# Changes to an antibody Fv modelled against a *Finegoldia* HIRAN domain-containing protein

Target, a HIRAN domain-containing protein from *Finegoldia*: MADLTKKDDESLKNILIRNNRIENIPKSQGDIYLCECTLAHTTKIEKIEEVEASLKMGDKMIFYRELEDSSDHFAIRVETVNKIKLGYIPRQNNIVIARLMDAGKMIYGELSAKKLRGRWMRMNVKIFLHEI

Starting Fv, with VH and VL each numbered sequentially: VH: QVQLQESGPGLVKPSETLSLTCSISGVPIYLLYFSWIRQSPGKGLEWIGYITGSGITNYNPSLKSRLTISVDTSKNQFSLKITSVTAADTAVYYCASSNPGYFLGMFYWGQGTPVTVSS VL: EIVLTQSPATLSVSPGGRASLSCRASQSIGNYVSWYQQKPGQAPRLVIYGASRRATDISPRFSGSRSGTDFNLTISRMQSGDFAVYFCQQGKNHRVTFGQGTKLEIK

Backbone model:
């Protein structure tokens, strides 16, 4: 039984990357860049000025599947490594990421932009797949 | 590839502290949750608790008063201490890990280390 | 506390046969159920997660299903390597419990 689909798998990955509008695939220590998004629901950060001051570009962002949110079955909570809740992966980006996480893939983020806007903070996160 | 390995004394005297270490390789520690699980012939598999790469713990309530789980990120290790042990703590102890935010499956297991509590 | 009750305690199946193992939860746990295979002297091995998804490198002869709080693991065309103890596991509310196990043995 020959695996005649290996070339086809690589071609499919390239098609999916283009269709997901991934123009550059940065090499981050062997990890695969998936996408970049703006975090949703960032208005509830306690001590937001202290949190903003503690954030640095490139900080690792940890993703958690939220199992209790009945309105969004694909909800993904985003935290710092110090368990500070920052917000959520927005709904337009979360289905594919959630399905990868549910399949056992190691997904994480890196902070790529921040700007404090009074009582909320705009944050961009680059999302990566860590392949084993 | 992800590998977990338990280490520690196999014999512990009653009333003393059981202390075990799990060494992790093949993955950054912040990418996974880490659990301790033990198994005895009379009790099957019993979850002891987990720790995240950032040090947040959750313990089995039946053991919580005697438990400490900690992480040393510089050594890529996490540890288990159970104080005031009795014969009921005799078991094979496993460390295991799962992806963050997916509490259902422990995809990686150590080999297990037997611990006997005996005079 | 969420209790997982497995049945039967022991199931005898001829090689090539089909096994169906049951796990009942004492309250709702959604799809957050895993199944493990454990052979003598070895650590448990994940076979099913998310109630019905096979872990990496697990044969399609293994399948998991859910009906409410009742969960099943089905193994078709039993091979010699499938005779083992099987555990179900849940992780709702940041607490993990295991079922007591079902021993699957040669008839």

None of these binders has been made or assayed, so every structure and effect on binding is a prediction.

## 1. VH Leu31, Tyr33 and Phe107

Asparagine in place of VH Leu31, isoleucine in place of VH Tyr33 and serine in place of VH Phe107 are together predicted to be damaging. Neither this mutant nor its parent, the starting Fv, docks reliably, so contacts cannot explain the result.

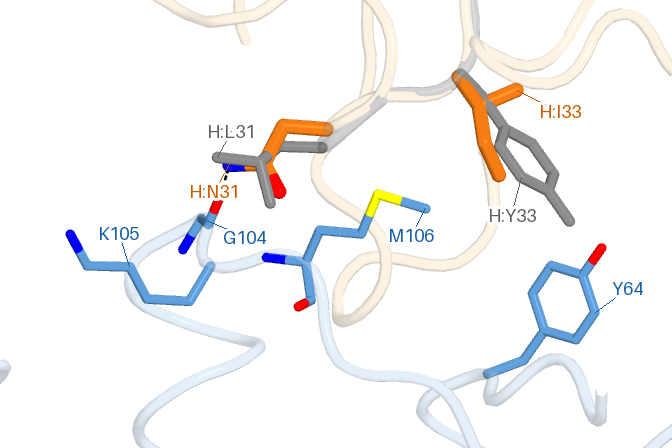
VH Asn31 and Ile33 near target Tyr64 and Met106, with old side chains gray, new ones orange and target residues blue. The close-ups each come from a single predicted structure, whose polar contacts are dashed; the description keeps to bonds found in a majority of the models.

## 2. VH Pro28 and Gly101

With serine in place of VH Pro28 and phenylalanine in place of VH Gly101, predicted binding is reduced. Both changes could alter the shapes their loops can adopt, but the binding mode remains too uncertain to tell.

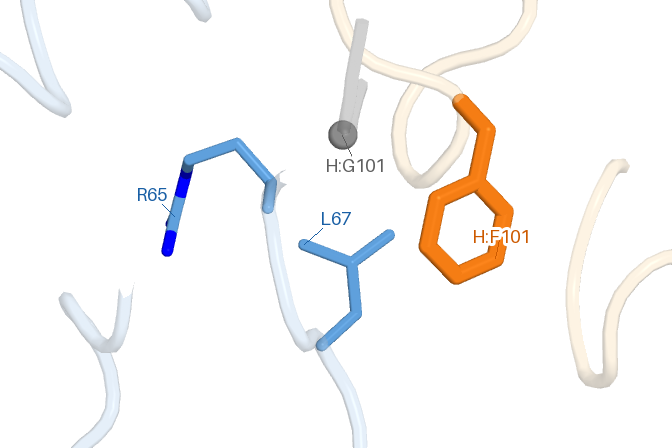
Phenylalanine in place of VH Gly101, with target Arg65 and Leu67.

## 3. VH Leu31, Pro100 and Tyr102

A mutant with asparagine in place of VH Leu31, methionine in place of VH Pro100 and glutamine in place of VH Tyr102 comes out behind in the prediction. Again there is no dependable interface to interpret.

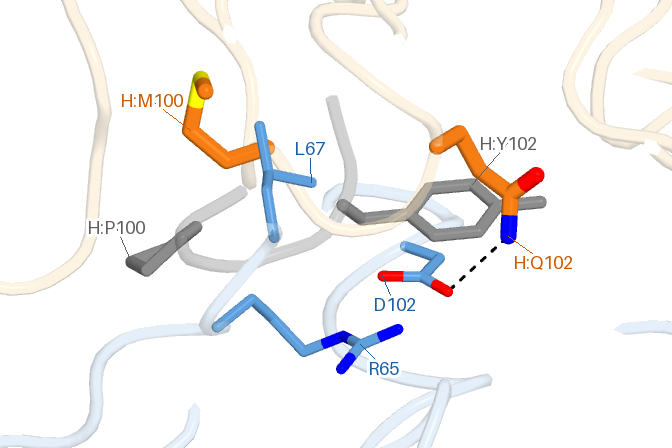
VH Met100 and Gln102, with target Arg65, Leu67 and Asp102.

## 4. VH Pro28

Arginine in place of VH Pro28 is predicted to be roughly neutral. The added charge in CDR-H1 does not settle the docking, and the starting Fv remains the parent.

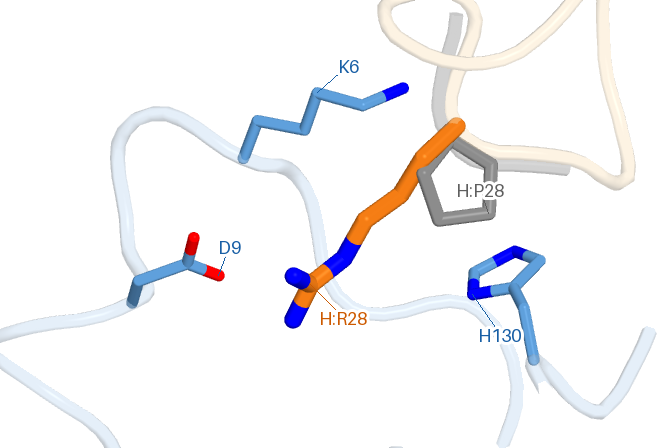
Arginine in place of VH Pro28, with target Lys6, Asp9 and His130.

## 5. VH Tyr30 and Thr52

Tryptophan in place of VH Tyr30, combined with isoleucine in place of VH Thr52, is predicted to be advantageous. A defined complex now emerges. In CDR-H1, Trp30 lies against Lys60, Ile62 and Tyr108 on the target's strands, while Ile52 in CDR-H2 meets target Lys83. The broader ring and the more hydrophobic side chain plausibly bury more nonpolar surface, including the lysines' hydrocarbon stems, though their contributions cannot be separated. This mutant becomes the parent.

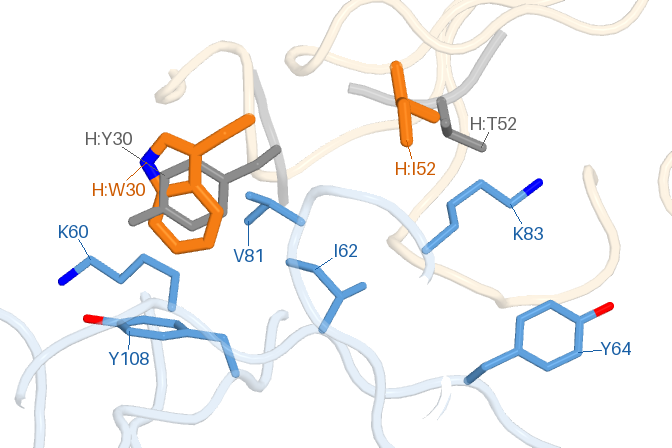
VH Trp30 and Ile52, with target Lys60, Ile62, Lys83 and Tyr108.

## 6. VH Pro28 and Tyr50

Phenylalanine in place of both VH Pro28 and VH Tyr50 is predicted to be strongly deleterious. In the parent, Pro28 rests against target His130 and Tyr50 hydrogen-bonds to target Lys83; the mutant cannot be placed reliably. Either the bulk at position 28 or the missing hydroxyl at position 50 could be responsible.

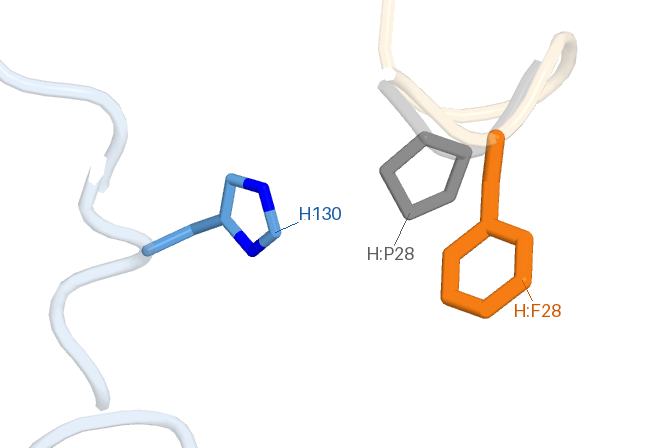
Phenylalanine in place of VH Pro28, with target His130.

## 7. VH Asn99 and Pro100

With arginine in place of both VH Asn99 and VH Pro100 in CDR-H3, predicted binding is improved. Asn99 hydrogen-bonds to the backbone of target Gly104, whereas Arg99 lies along Gly104 and Met106. Pro100 only grazes target Ile62, Phe63 and Met101, but Arg100 leans on Ile62 and hydrogen-bonds to the Val81 backbone, which loses its bond to VH Ser54. Neither arginine forms a salt bridge, so reach seems a likelier explanation than charge pairing. Both are carried forward.

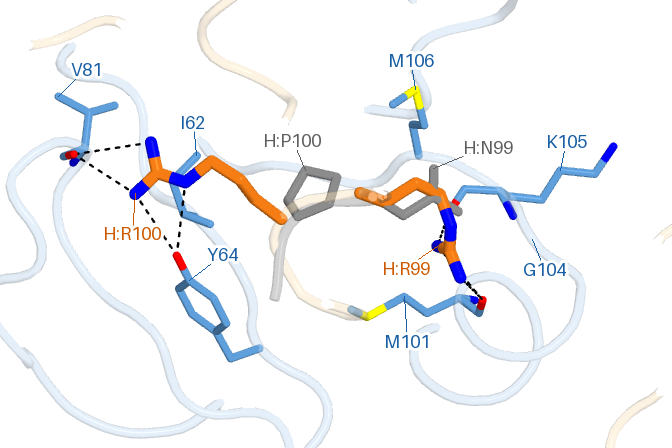
VH Arg99 and Arg100, with target Ile62, Val81, Gly104 and Met106.

## 8. VH Leu32, VL Asn31 and VL Arg53

Phenylalanine in place of VH Leu32, glycine in place of VL Asn31 and asparagine in place of VL Arg53 are jointly predicted to be beneficial. Phe32 keeps the leucine's contact with target Met106 and extends to Ile132, which VH Val2 no longer touches. Gly31 preserves a backbone-to-backbone hydrogen bond with target Leu67. Asn53 gives up the arginine's salt bridge to target Asp102 and only brushes that residue.

Elsewhere, VH Trp30 reaches target Val81, and VL Tyr49 gains a hydrogen bond to the target's Gly104 backbone. These gains may outweigh the lost ion pair, although no single change can be credited. All three pass into the new parent.

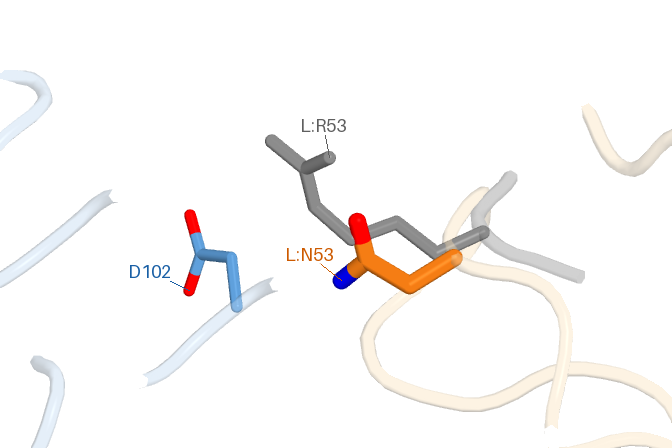
Asparagine in place of VL Arg53, with target Asp102.

## 9. VH Tyr102 and VL Gly31

Phenylalanine in place of VH Tyr102, with serine in place of VL Gly31, comes out behind in the prediction. Tyr102 sits against target Arg65, Met101 and Asp102 and hydrogen-bonds to the aspartate. Phe102 cannot form that bond and contacts Met101 and Gly104 instead, while VH Phe103 picks up Arg65. Ser31 keeps the backbone bond to target Leu67 and adds some packing, making the lost hydroxyl the likelier cause.

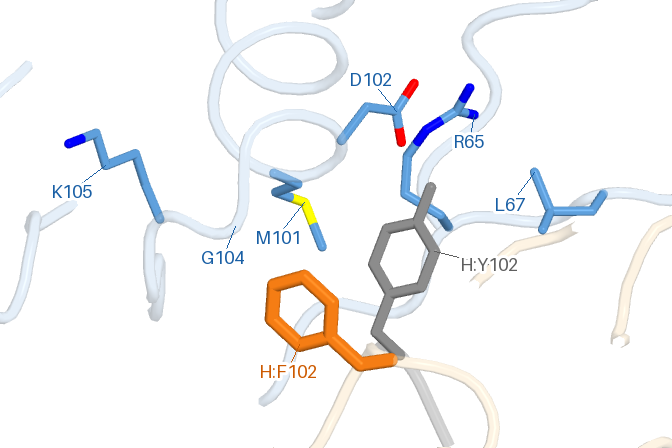
Phenylalanine in place of VH Tyr102, with target Arg65, Met101, Asp102 and Gly104.

## 10. VH Leu31 and Tyr50

With threonine in place of VH Leu31 and serine in place of VH Tyr50, predicted binding is greatly reduced. The parent's Leu31 nestles against target Met106, Tyr108 and His130, and its Tyr50 hydrogen-bonds to target Lys83. The mutant has no well-defined binding mode, perhaps because the shorter side chains cannot reach these partners.

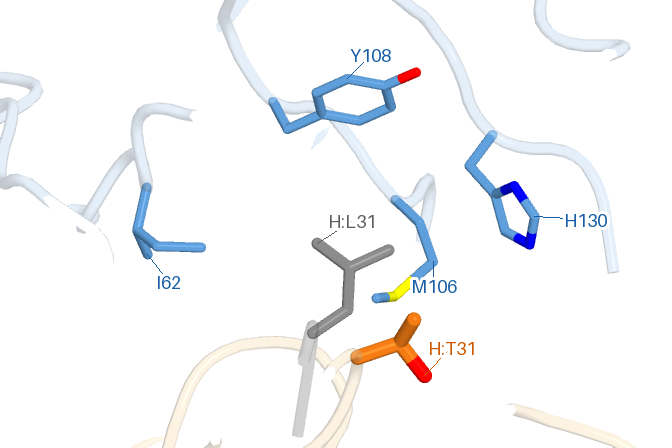
Threonine in place of VH Leu31, with target Met106, Tyr108 and His130.

## 11. VH Arg100 and VL Gly31

Glycine in place of VH Arg100 and threonine in place of VL Gly31 are together predicted to be severely damaging. The docking becomes uncertain. Glycine removes the side chain that spans target Ile62 and Val81 and hydrogen-bonds to the latter's backbone. Branched threonine might also disturb the CDR-L1 backbone where it pairs with target Leu67.

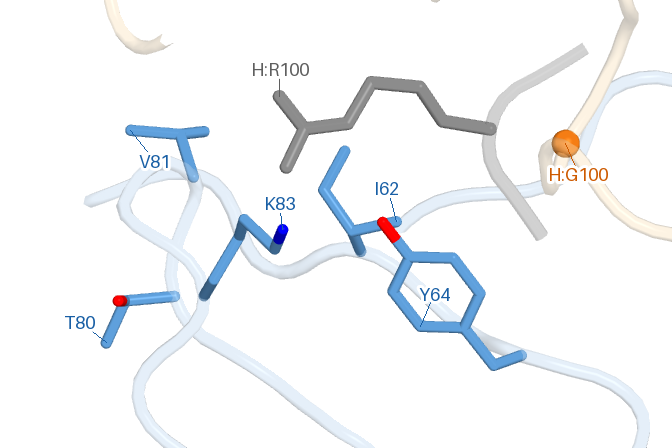
Glycine in place of VH Arg100, with target Ile62, Tyr64 and Val81.

## 12. VH Tyr33, VH Tyr108 and VL Gly31

A mutant with phenylalanine in place of VH Tyr33, serine in place of VH Tyr108 and tyrosine in place of VL Gly31 comes out far behind in the prediction. VH Tyr33 lies against target Tyr64 and hydrogen-bonds to it, whereas Phe33 scarcely meets it. VH Ser108 loses an already marginal contact with target Ile132. VL Tyr31 touches target Leu67 but lacks the backbone bond. The lost hydrogen bonds probably matter most.

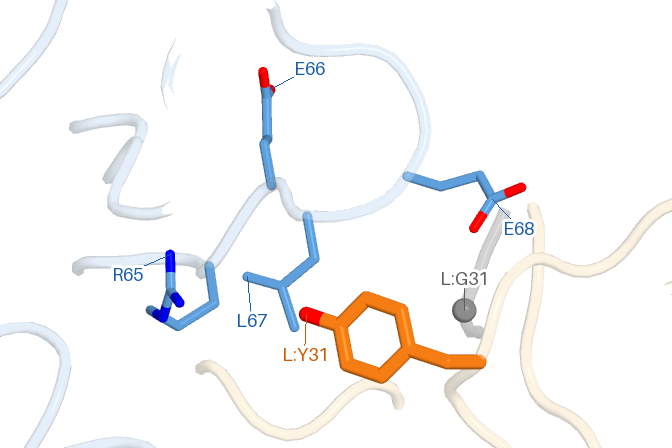
Tyrosine in place of VL Gly31, with target Arg65 through Glu68.

## 13. VH Tyr102

Arginine in place of VH Tyr102 is predicted to be highly deleterious. The tyrosine's packing and its hydrogen bond to target Asp102 give way to glancing contacts with target Tyr64 and Met101, and no salt bridge forms. VH Arg99 also leaves target Gly104. New contacts from VH Val2 to target Ile132 and VH Ile56 to target Lys83 do not compensate. Together with mutant 9, this suggests that the site suits a ring bearing a hydroxyl.

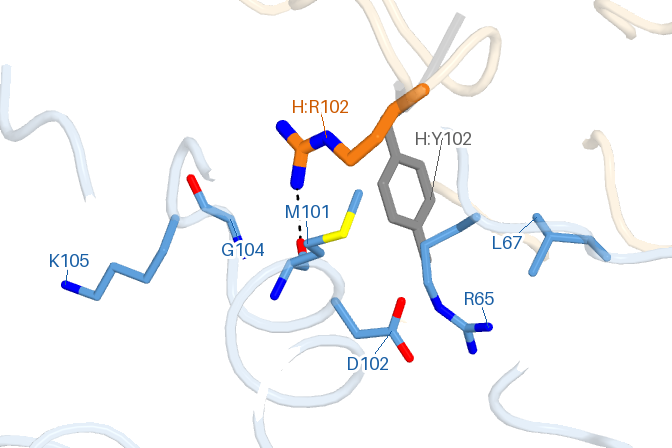
Arginine in place of VH Tyr102, with target Arg65, Met101 and Asp102.

## 14. VL His94

Glutamate in place of VL His94 is predicted to be advantageous. The histidine in CDR-L3 makes only slight contact with target Lys83, whereas the glutamate forms a salt bridge, the probable source of the gain. The lysine also exchanges its hydrogen bond with VH Tyr50 for one with VH Tyr33 and gains contact with VH Ile56, so the Tyr50 bond appears replaceable. This mutant becomes the parent.

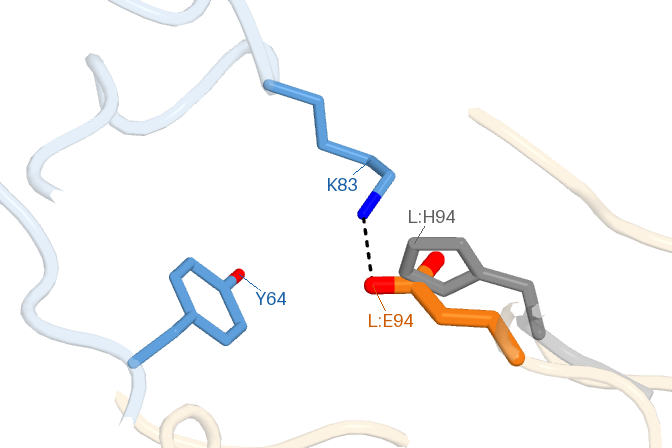
Glutamate in place of VL His94, with target Tyr64 and Lys83.

## 15. VH Tyr33 and VL Tyr32

With histidine in place of VH Tyr33 and arginine in place of VL Tyr32, predicted binding is reduced. His33 keeps only faint contact with target Tyr64 and Lys83, both hydrogen-bond partners of the tyrosine. VL Tyr32 lies along target Glu66, Leu67 and Glu68, hydrogen-bonding to Glu68 and the Leu67 backbone; Arg32 offers just a salt bridge to Glu68. VL Gly31 loses its bond to Leu67, and VL Tyr49 and Asn53 lose their contacts with target Asp102. The new ion pair apparently cannot make up for this network.

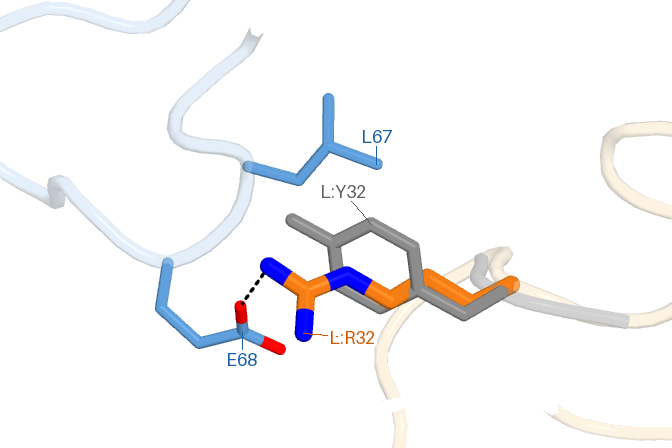
Arginine in place of VL Tyr32, with target Leu67 and Glu68.

## The final design and what the target favors

Mutant 14 is the best design overall, with a confidently modelled interface and predicted binding far better than that of the starting Fv. It carries VH Trp30, Phe32, Ile52, Arg99 and Arg100, and VL Gly31, Asn53 and Glu94.

Final sequence: VH: QVQLQESGPGLVKPSETLSLTCSISGVPIWLFYFSWIRQSPGKGLEWIGYIIGSGITNYNPSLKSRLTISVDTSKNQFSLKITSVTAADTAVYYCASSRRGYFLGMFYWGQGTPVTVSS VL: EIVLTQSPATLSVSPGGRASLSCRASQSIGGYVSWYQQKPGQAPRLVIYGASNRATDISPRFSGSRSGTDFNLTISRMQSGDFAVYFCQQGKNERVTFGQGTKLEIK

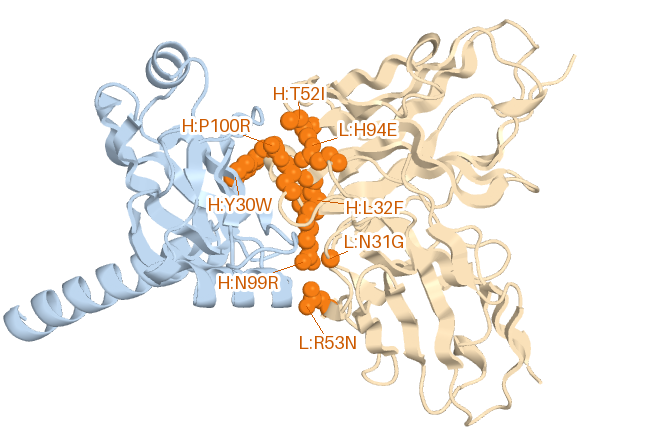
The final complex, with the target pale blue, the Fv pale orange and side chains that differ from the start as orange spheres.

The predictions favor large hydrophobic residues at VH 30 to 32, covering the target surface formed by Ile62, Met106, Tyr108, His130 and Ile132. In CDR-H3 they favor arginines at VH 99 and 100, which reach the target backbone at Gly104 and Val81, and tyrosine at VH 102 against target Arg65, Met101 and Asp102. Target Lys83 is best served by an acid at VL 94, nonpolar flanks at VH 52 and 56, and tyrosine at VH 33, which also engages target Tyr64. The target loop from Glu66 to Glu68 suits tyrosine at VL 32 and a small residue at VL 31 that preserves the backbone pairing.

The predictions disfavor replacing the interface tyrosines, shortening VH Leu31 or Arg100, and trading a well-seated ring for a charge merely because an acidic target residue is nearby. Most of these preferences rest on combined changes; the clearest, each isolated by a single change, are for tyrosine over arginine at VH 102 and glutamate over histidine at VL 94.